An aspartate on a helix of the target, a DUF2249 domain-containing protein from Halobacteria, holds its negative charge out to arginines from different loops of a bound nanobody. The interfaces described here are generated by modelling, and their effects on binding are predicted rather than measured.

Target sequence: MHTRLATRQTSMYSIEGVFDRTDAPADRPRDHLDVRSMGPPNPLAKTLERLPELDDDVVLVQRNDRVPQFLLPKLDERGYAYESVEREDDVVTLIWRDA

Starting nanobody: EVQLVESGGGLVQPGGSLRLSCAASGFTFSARSMSWVRQAPGKGLEWIGRIYSSGSTTYNPSLKSLVTISRDNSKNTLYLQMNSLRAEDTATYYCATGVIHIGGKVYFARWGQGTTVTVSS

Folding the sequences together gives this model.
Amino acid sequence: MHTRLATRQTSMYSIEGVFDRTDAPADRPRDHLDVRSMGPPNPLAKTLERLPELDDDVVLVQRNDRVPQFLLPKLDERGYAYESVEREDDVVTLIWRDA
Amino acid sequence: EVQLVESGGGLVQPGGSLRLSCAASGFTFSARSMSWVRQAPGKGLEWIGRIYSSGSTTYNPSLKSLVTISRDNSKNTLYLQMNSLRAEDTATYYCATGVIHIGGKVYFARWGQGTTVTVSS
């Protein structure tokens, strides 16, 4: 996946394009959480507070200004799957679990 | 704690076959895509392929005819079948998960320690 054929750029600019590059289930309902304007520790805290409020079949679409390094181990511990995709102006992390 | 442990590496003759395993624990294996990556001595990382939670696969086009990735979710185990091995397939082979896409490159949040395959006469 070292990708040379960074193929059609529209997939990197849209949320649908993000889903297409990941294992996230594209046909499930989505909830959006933008944490880019929050200072620490709020991006981590708000994400972890939101996840248990969602139905098991909902994919959380988190937008951050960087890869949320400290969140990922917490997601592992709590049984979530995730993938992150850097875009021009943000990093999208898709978070979900088996329904 | 998350663990990925590869096994099955060793010495094999050119033209031979080998199956590698990756035992996973500490996360919900069945919900995660898994990848195989290799690194030949003195070279960079080369992505081999990815298997999705559904069982669907994608492969590095240059390796597609030589490799098959499979998974057994009941055993939390990922497999890599390699056939028609050549000297250039000598490498350390890693399983990995937790995909992060940056600048057209793929990184992984979790890696195994690797298993070494040597293809030599």

That aspartate is target D76, and its partners are binder R32 in the CDR1 loop and R110 in CDR3. Binder V99 and H101 pair backbone to backbone with a target strand at S84 and E86, while binder S33, Y52 and S53 gather around D23 in a target loop. Each substitution is made in the reference, the best binder so far.

## Design 1: R110Y

After R110Y, the binder is predicted to show a large loss in affinity relative to the reference. The arginine forms a salt bridge with target D76. The variant cannot be placed reliably, but a neutral tyrosine could not keep that charge pairing.

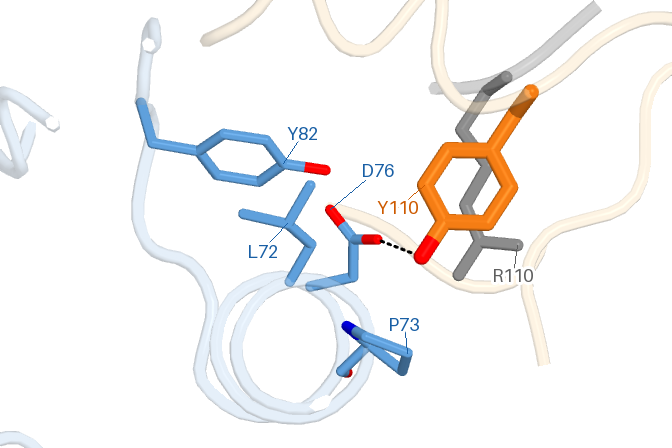
R110Y near target L72, P73, D76 and Y82, with the old side chain gray, the new one orange and target residues blue. Here and below, any dashes link polar atoms that lie close in one sampled model; the text goes by what most predictions agree on, which may be fewer bonds.

## Design 2: R110I

If R110I were made, binding would probably be compromised. Isoleucine offers target D76 neither a charge nor a side-chain hydrogen bond, a plausible cause, although the modelled arrangement is uncertain.

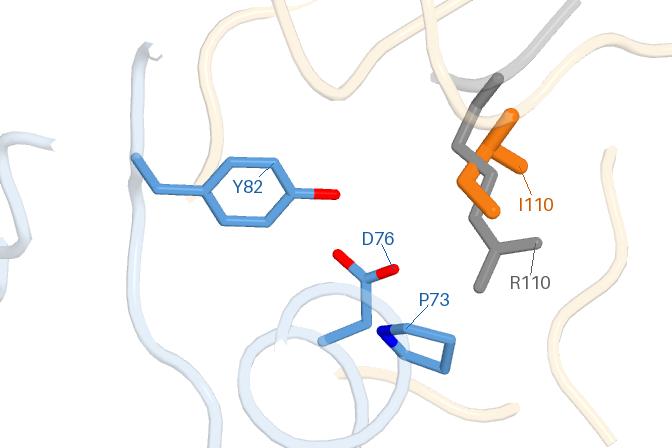
R110I with target P73, D76 and Y82.

## Design 3: G98V

The G98V variant is dropped, as it is predicted to bind worse. Binder G98, in CDR3, just grazes target Y82. A branched valine may need more room than is available, though there is no dependable structure to check.

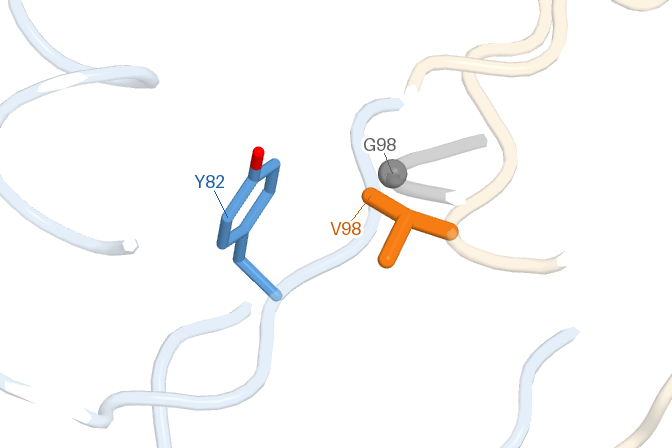
G98V beside target Y82.

## Design 4: A31K

After A31K, predicted affinity falls steeply. This CDR1 alanine lies lightly against target D23, A81, W96 and D98. The lysine's position is unresolved, but its bulk may outweigh any attraction to the nearby aspartates.

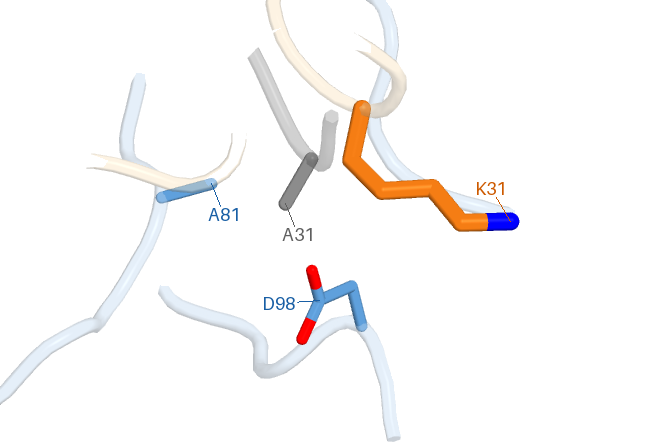
A31K with target A81 and D98.

## Design 5: I102N

With I102N, binding would probably be severely compromised. The CDR3 isoleucine rests against target E86, whose side chain has a nonpolar stem beneath its charge. Polar asparagine may cover that surface poorly, but its contacts cannot be assigned.

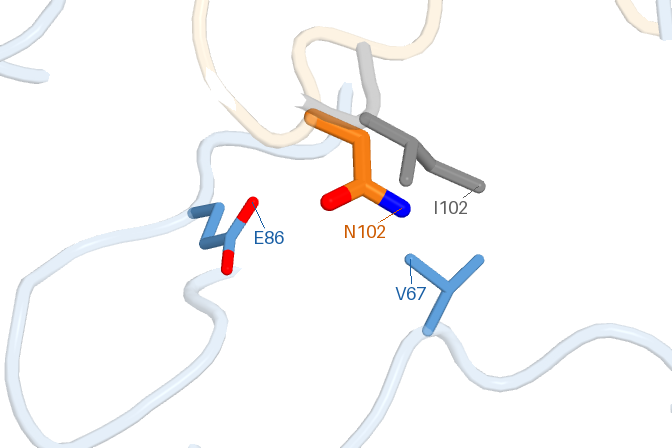
I102N near target V67 and E86.

## Design 6: G103E

The G103E variant is set aside, with weaker binding predicted. This CDR3 glycine brushes target E86, so a glutamate could bring like charges together. The modelled complex is too uncertain to confirm that.

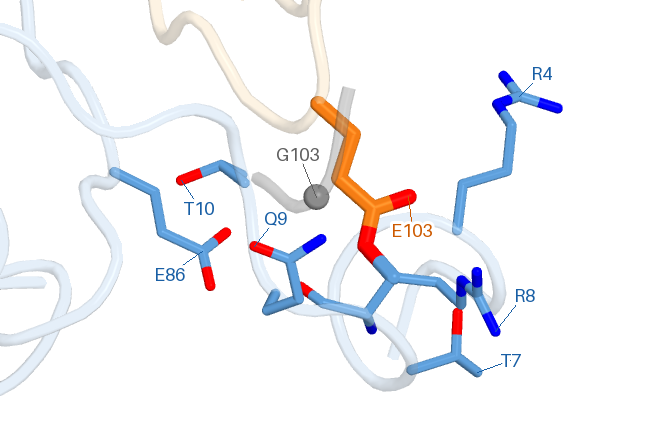
G103E with target R4, R8 and E86 among its neighbours.

## Design 7: S53K

After S53K, the binder is expected to lose affinity. This CDR2 serine hydrogen-bonds to target D23 through both backbone and side chain. No trustworthy placement emerges for lysine, but losing the hydroxyl is a likely cost.

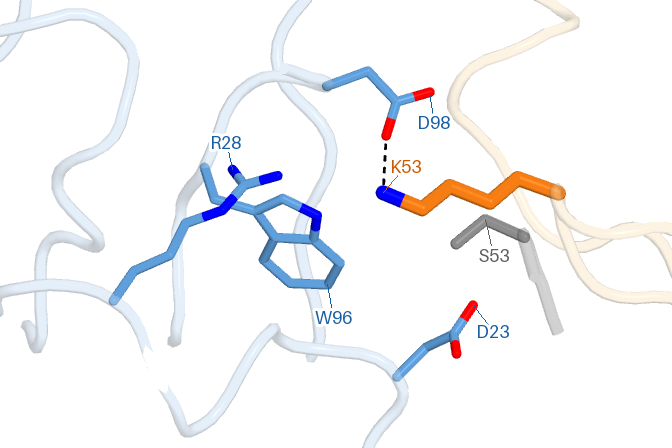
S53K near target D23, R28, W96 and D98.

## Design 8: V106M

If V106M were made, binding would probably be greatly improved. Neither valine nor the longer, more flexible methionine keeps a persistent contact with the target from this CDR3 position, so the contacts do not explain the gain. V106M is carried forward in the new reference.

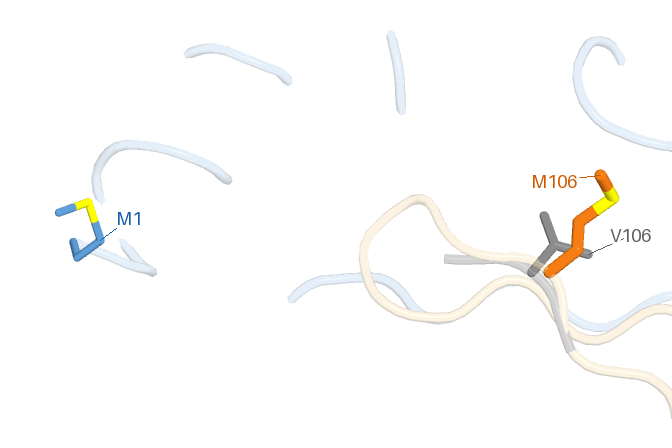
V106M with target M1.

## Design 9: T58D

The T58D variant is a keeper, predicted to bind better. Neither side chain at this CDR2 position steadily engages the target. Elsewhere, the backbone of binder A31 gains a hydrogen bond to target W96, and binder S33 gains one to target E83, suggesting an indirect effect on how the loops sit. The reference now carries V106M and T58D.

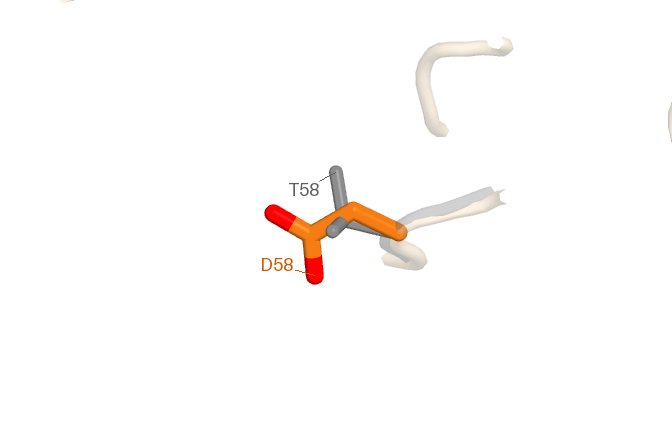
T58D, with no target residue close enough to draw.

## Design 10: A109I

After A109I, the binder shows a predicted gain in affinity. In CDR3, alanine scarcely reaches target L72 and Y82, whereas isoleucine nestles against both and against target P73. Covering this hydrophobic patch between helix and strand seems to outweigh the accompanying losses: binder R32 leaves target Y82, and binder H101 loses a hydrogen bond to the backbone of target R21. A109I joins the reference.

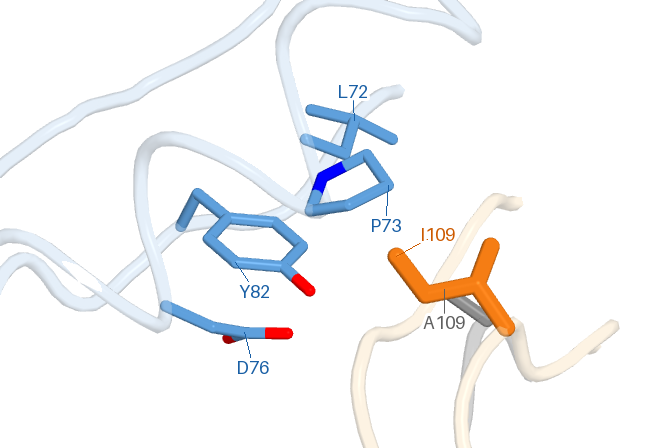
A109I with target L72, P73, D76 and Y82.

## Design 11: S53Y

With S53Y, binding would probably suffer. Tyrosine keeps the backbone hydrogen bond to target D23 and leans on target D23 and P25, but serine's side-chain bond disappears. Binder R50 also loses its hydrogen bond to the backbone of target R21. Extra packing apparently cannot replace a well-placed hydroxyl.

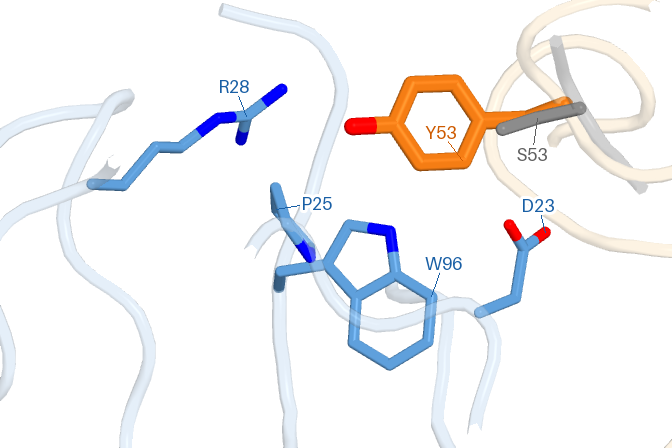
S53Y near target D23, P25, R28 and W96.

## Design 12: R110G

The R110G variant is dropped, with far weaker binding predicted. The salt bridge to target D76 vanishes and glycine supplies nothing in its place. Binder I109 also parts from target P73, and binder R50 from the backbone of target R21, so the arginine may help seat the wider interface.

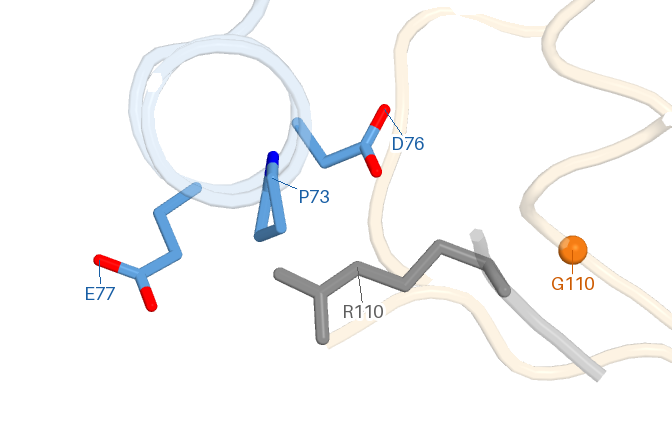
R110G with target P73, D76 and E77.

## Design 13: G103V

After G103V, a large loss in affinity is predicted. Valine, like glycine, only skims target E86, so the contacts leave this unexplained. Since glutamate also fares poorly here, the loop may need a backbone shape that glycine adopts most easily.

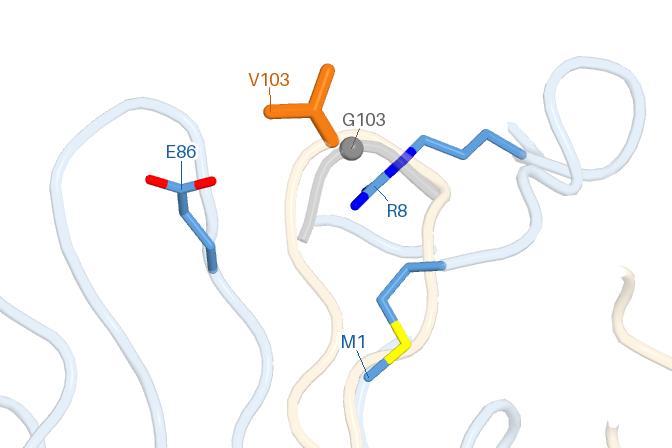
G103V near target M1, R8 and E86.

## Design 14: S53K

If S53K were made in the current reference, binding would probably be badly compromised. Lysine lies against target D23 and keeps the backbone hydrogen bond, but forms no salt bridge to replace serine's side-chain bond. Binder S33 also loses its packing against target D23. Opposite charges seem to help little when the geometry does not pair them.

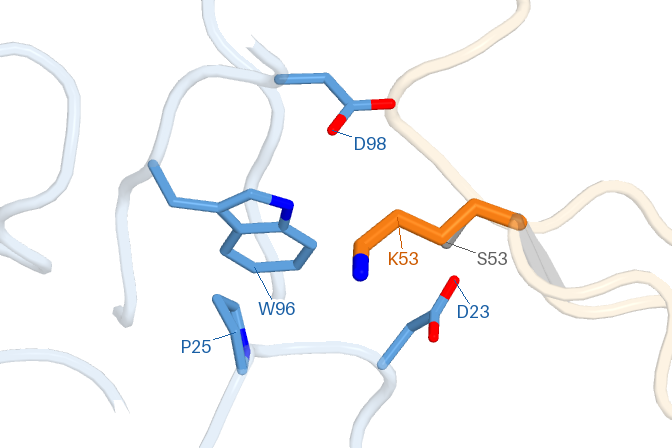
S53K with target D23, P25, W96 and D98.

## Design 15: I102H

The I102H variant is discarded, as it is predicted to bind far worse. Histidine stays against target E86 and even adds a hydrogen bond to it, while binder I109 loses contact with target P73. As with asparagine, a polar group appears to be a poor exchange for isoleucine's nonpolar shape.

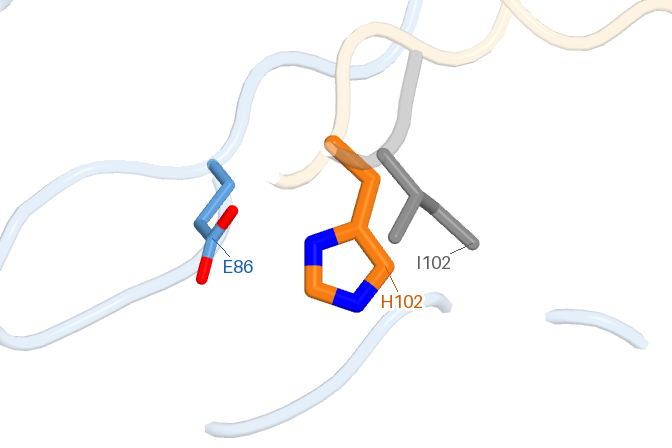
I102H beside target E86.

## Design 16: R110Y

After R110Y in the current reference, predicted affinity drops sharply. Tyrosine rests on target D76 and hydrogen-bonds to it, replacing the salt bridge. Binder R32 regains target Y82, but binder I109 loses target P73. Tyrosine, isoleucine and glycine all lack a positive charge, the simplest explanation for their shared result.

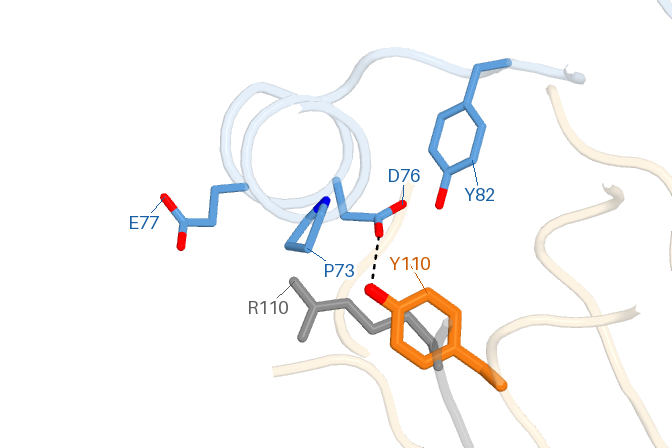
R110Y near target P73, D76, E77 and Y82.

## Design 17: I102L

With I102L, binding would probably be weakened. Leucine keeps the contact with target E86 and reaches target V67, and the backbone of binder G103 gains a hydrogen bond to target E86. These additions do not account for a loss. Isoleucine branches next to the backbone, unlike leucine, histidine or asparagine, and may better support the extended shape needed for strand pairing.

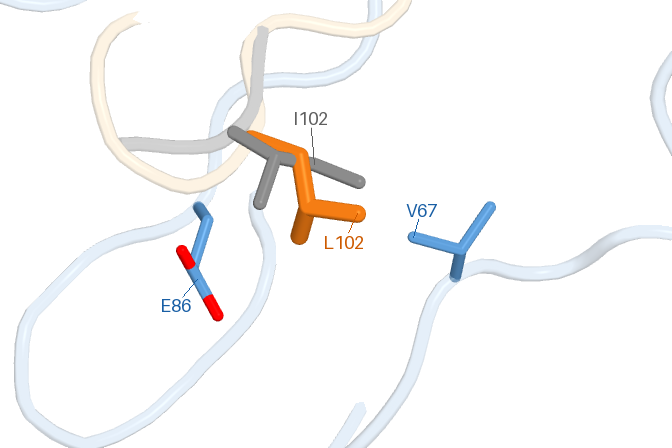
I102L with target V67 and E86.

## Design 18: G98A

The G98A variant is dropped, with much weaker binding expected. The added methyl group presses on target Y82, which glycine only grazes, while binder I109 loses target P73 and Y82. Binder H101 gains contacts with target R21 and E83, apparently without compensating. Together with G98V, this suggests that even a small side chain crowds the site.

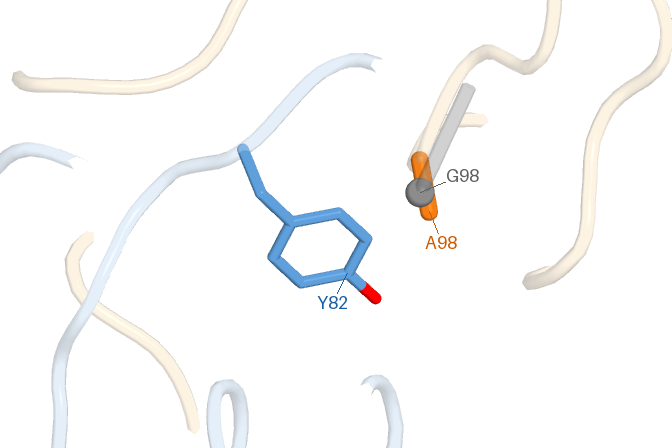
G98A beside target Y82.

## What the target wants

The best design overall carries V106M, T58D and A109I. Its interface is modelled with confidence, and it is predicted to bind far better than the starting nanobody.

Final sequence: EVQLVESGGGLVQPGGSLRLSCAASGFTFSARSMSWVRQAPGKGLEWIGRIYSSGSTDYNPSLKSLVTISRDNSKNTLYLQMNSLRAEDTATYYCATGVIHIGGKMYFIRWGQGTTVTVSS

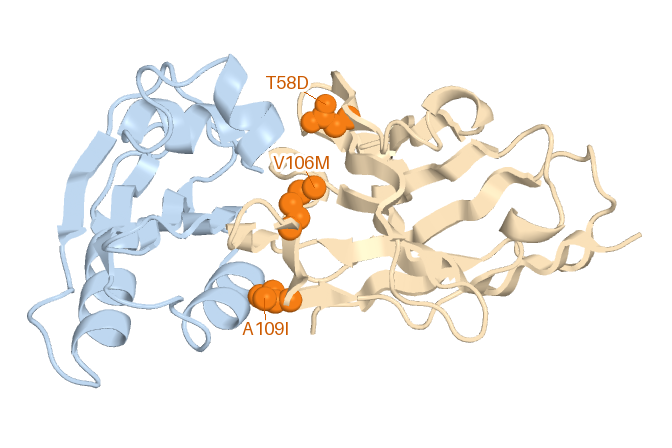
The whole final complex, with the target pale blue, the binder pale orange and the side chains from V106M, T58D and A109I as orange spheres.

The predictions favor a binder that meets this acidic surface with precisely placed partners: arginine at 110 for target D76, and a small hydroxyl-bearing serine at 53 for target D23. Salt bridges from binder R32 to target D76 and binder R50 to target E83 also carry the modelled interface, as does strand pairing by binder V99 and H101, although no substitution tests them.

Among nonpolar residues, the predictions favor isoleucine at binder position 109 to cover target L72, P73 and Y82, and isoleucine at 102 against target E86. Binder M106 and D58 are also preferred, despite having no lasting target contact.

They disfavor removing the charge at binder 110, lengthening the side chain at 53, placing lysine at 31, or giving side chains to the glycines at 98 and 103. At binder 102, even leucine falls short, a reminder that added contacts need not mean stronger predicted binding.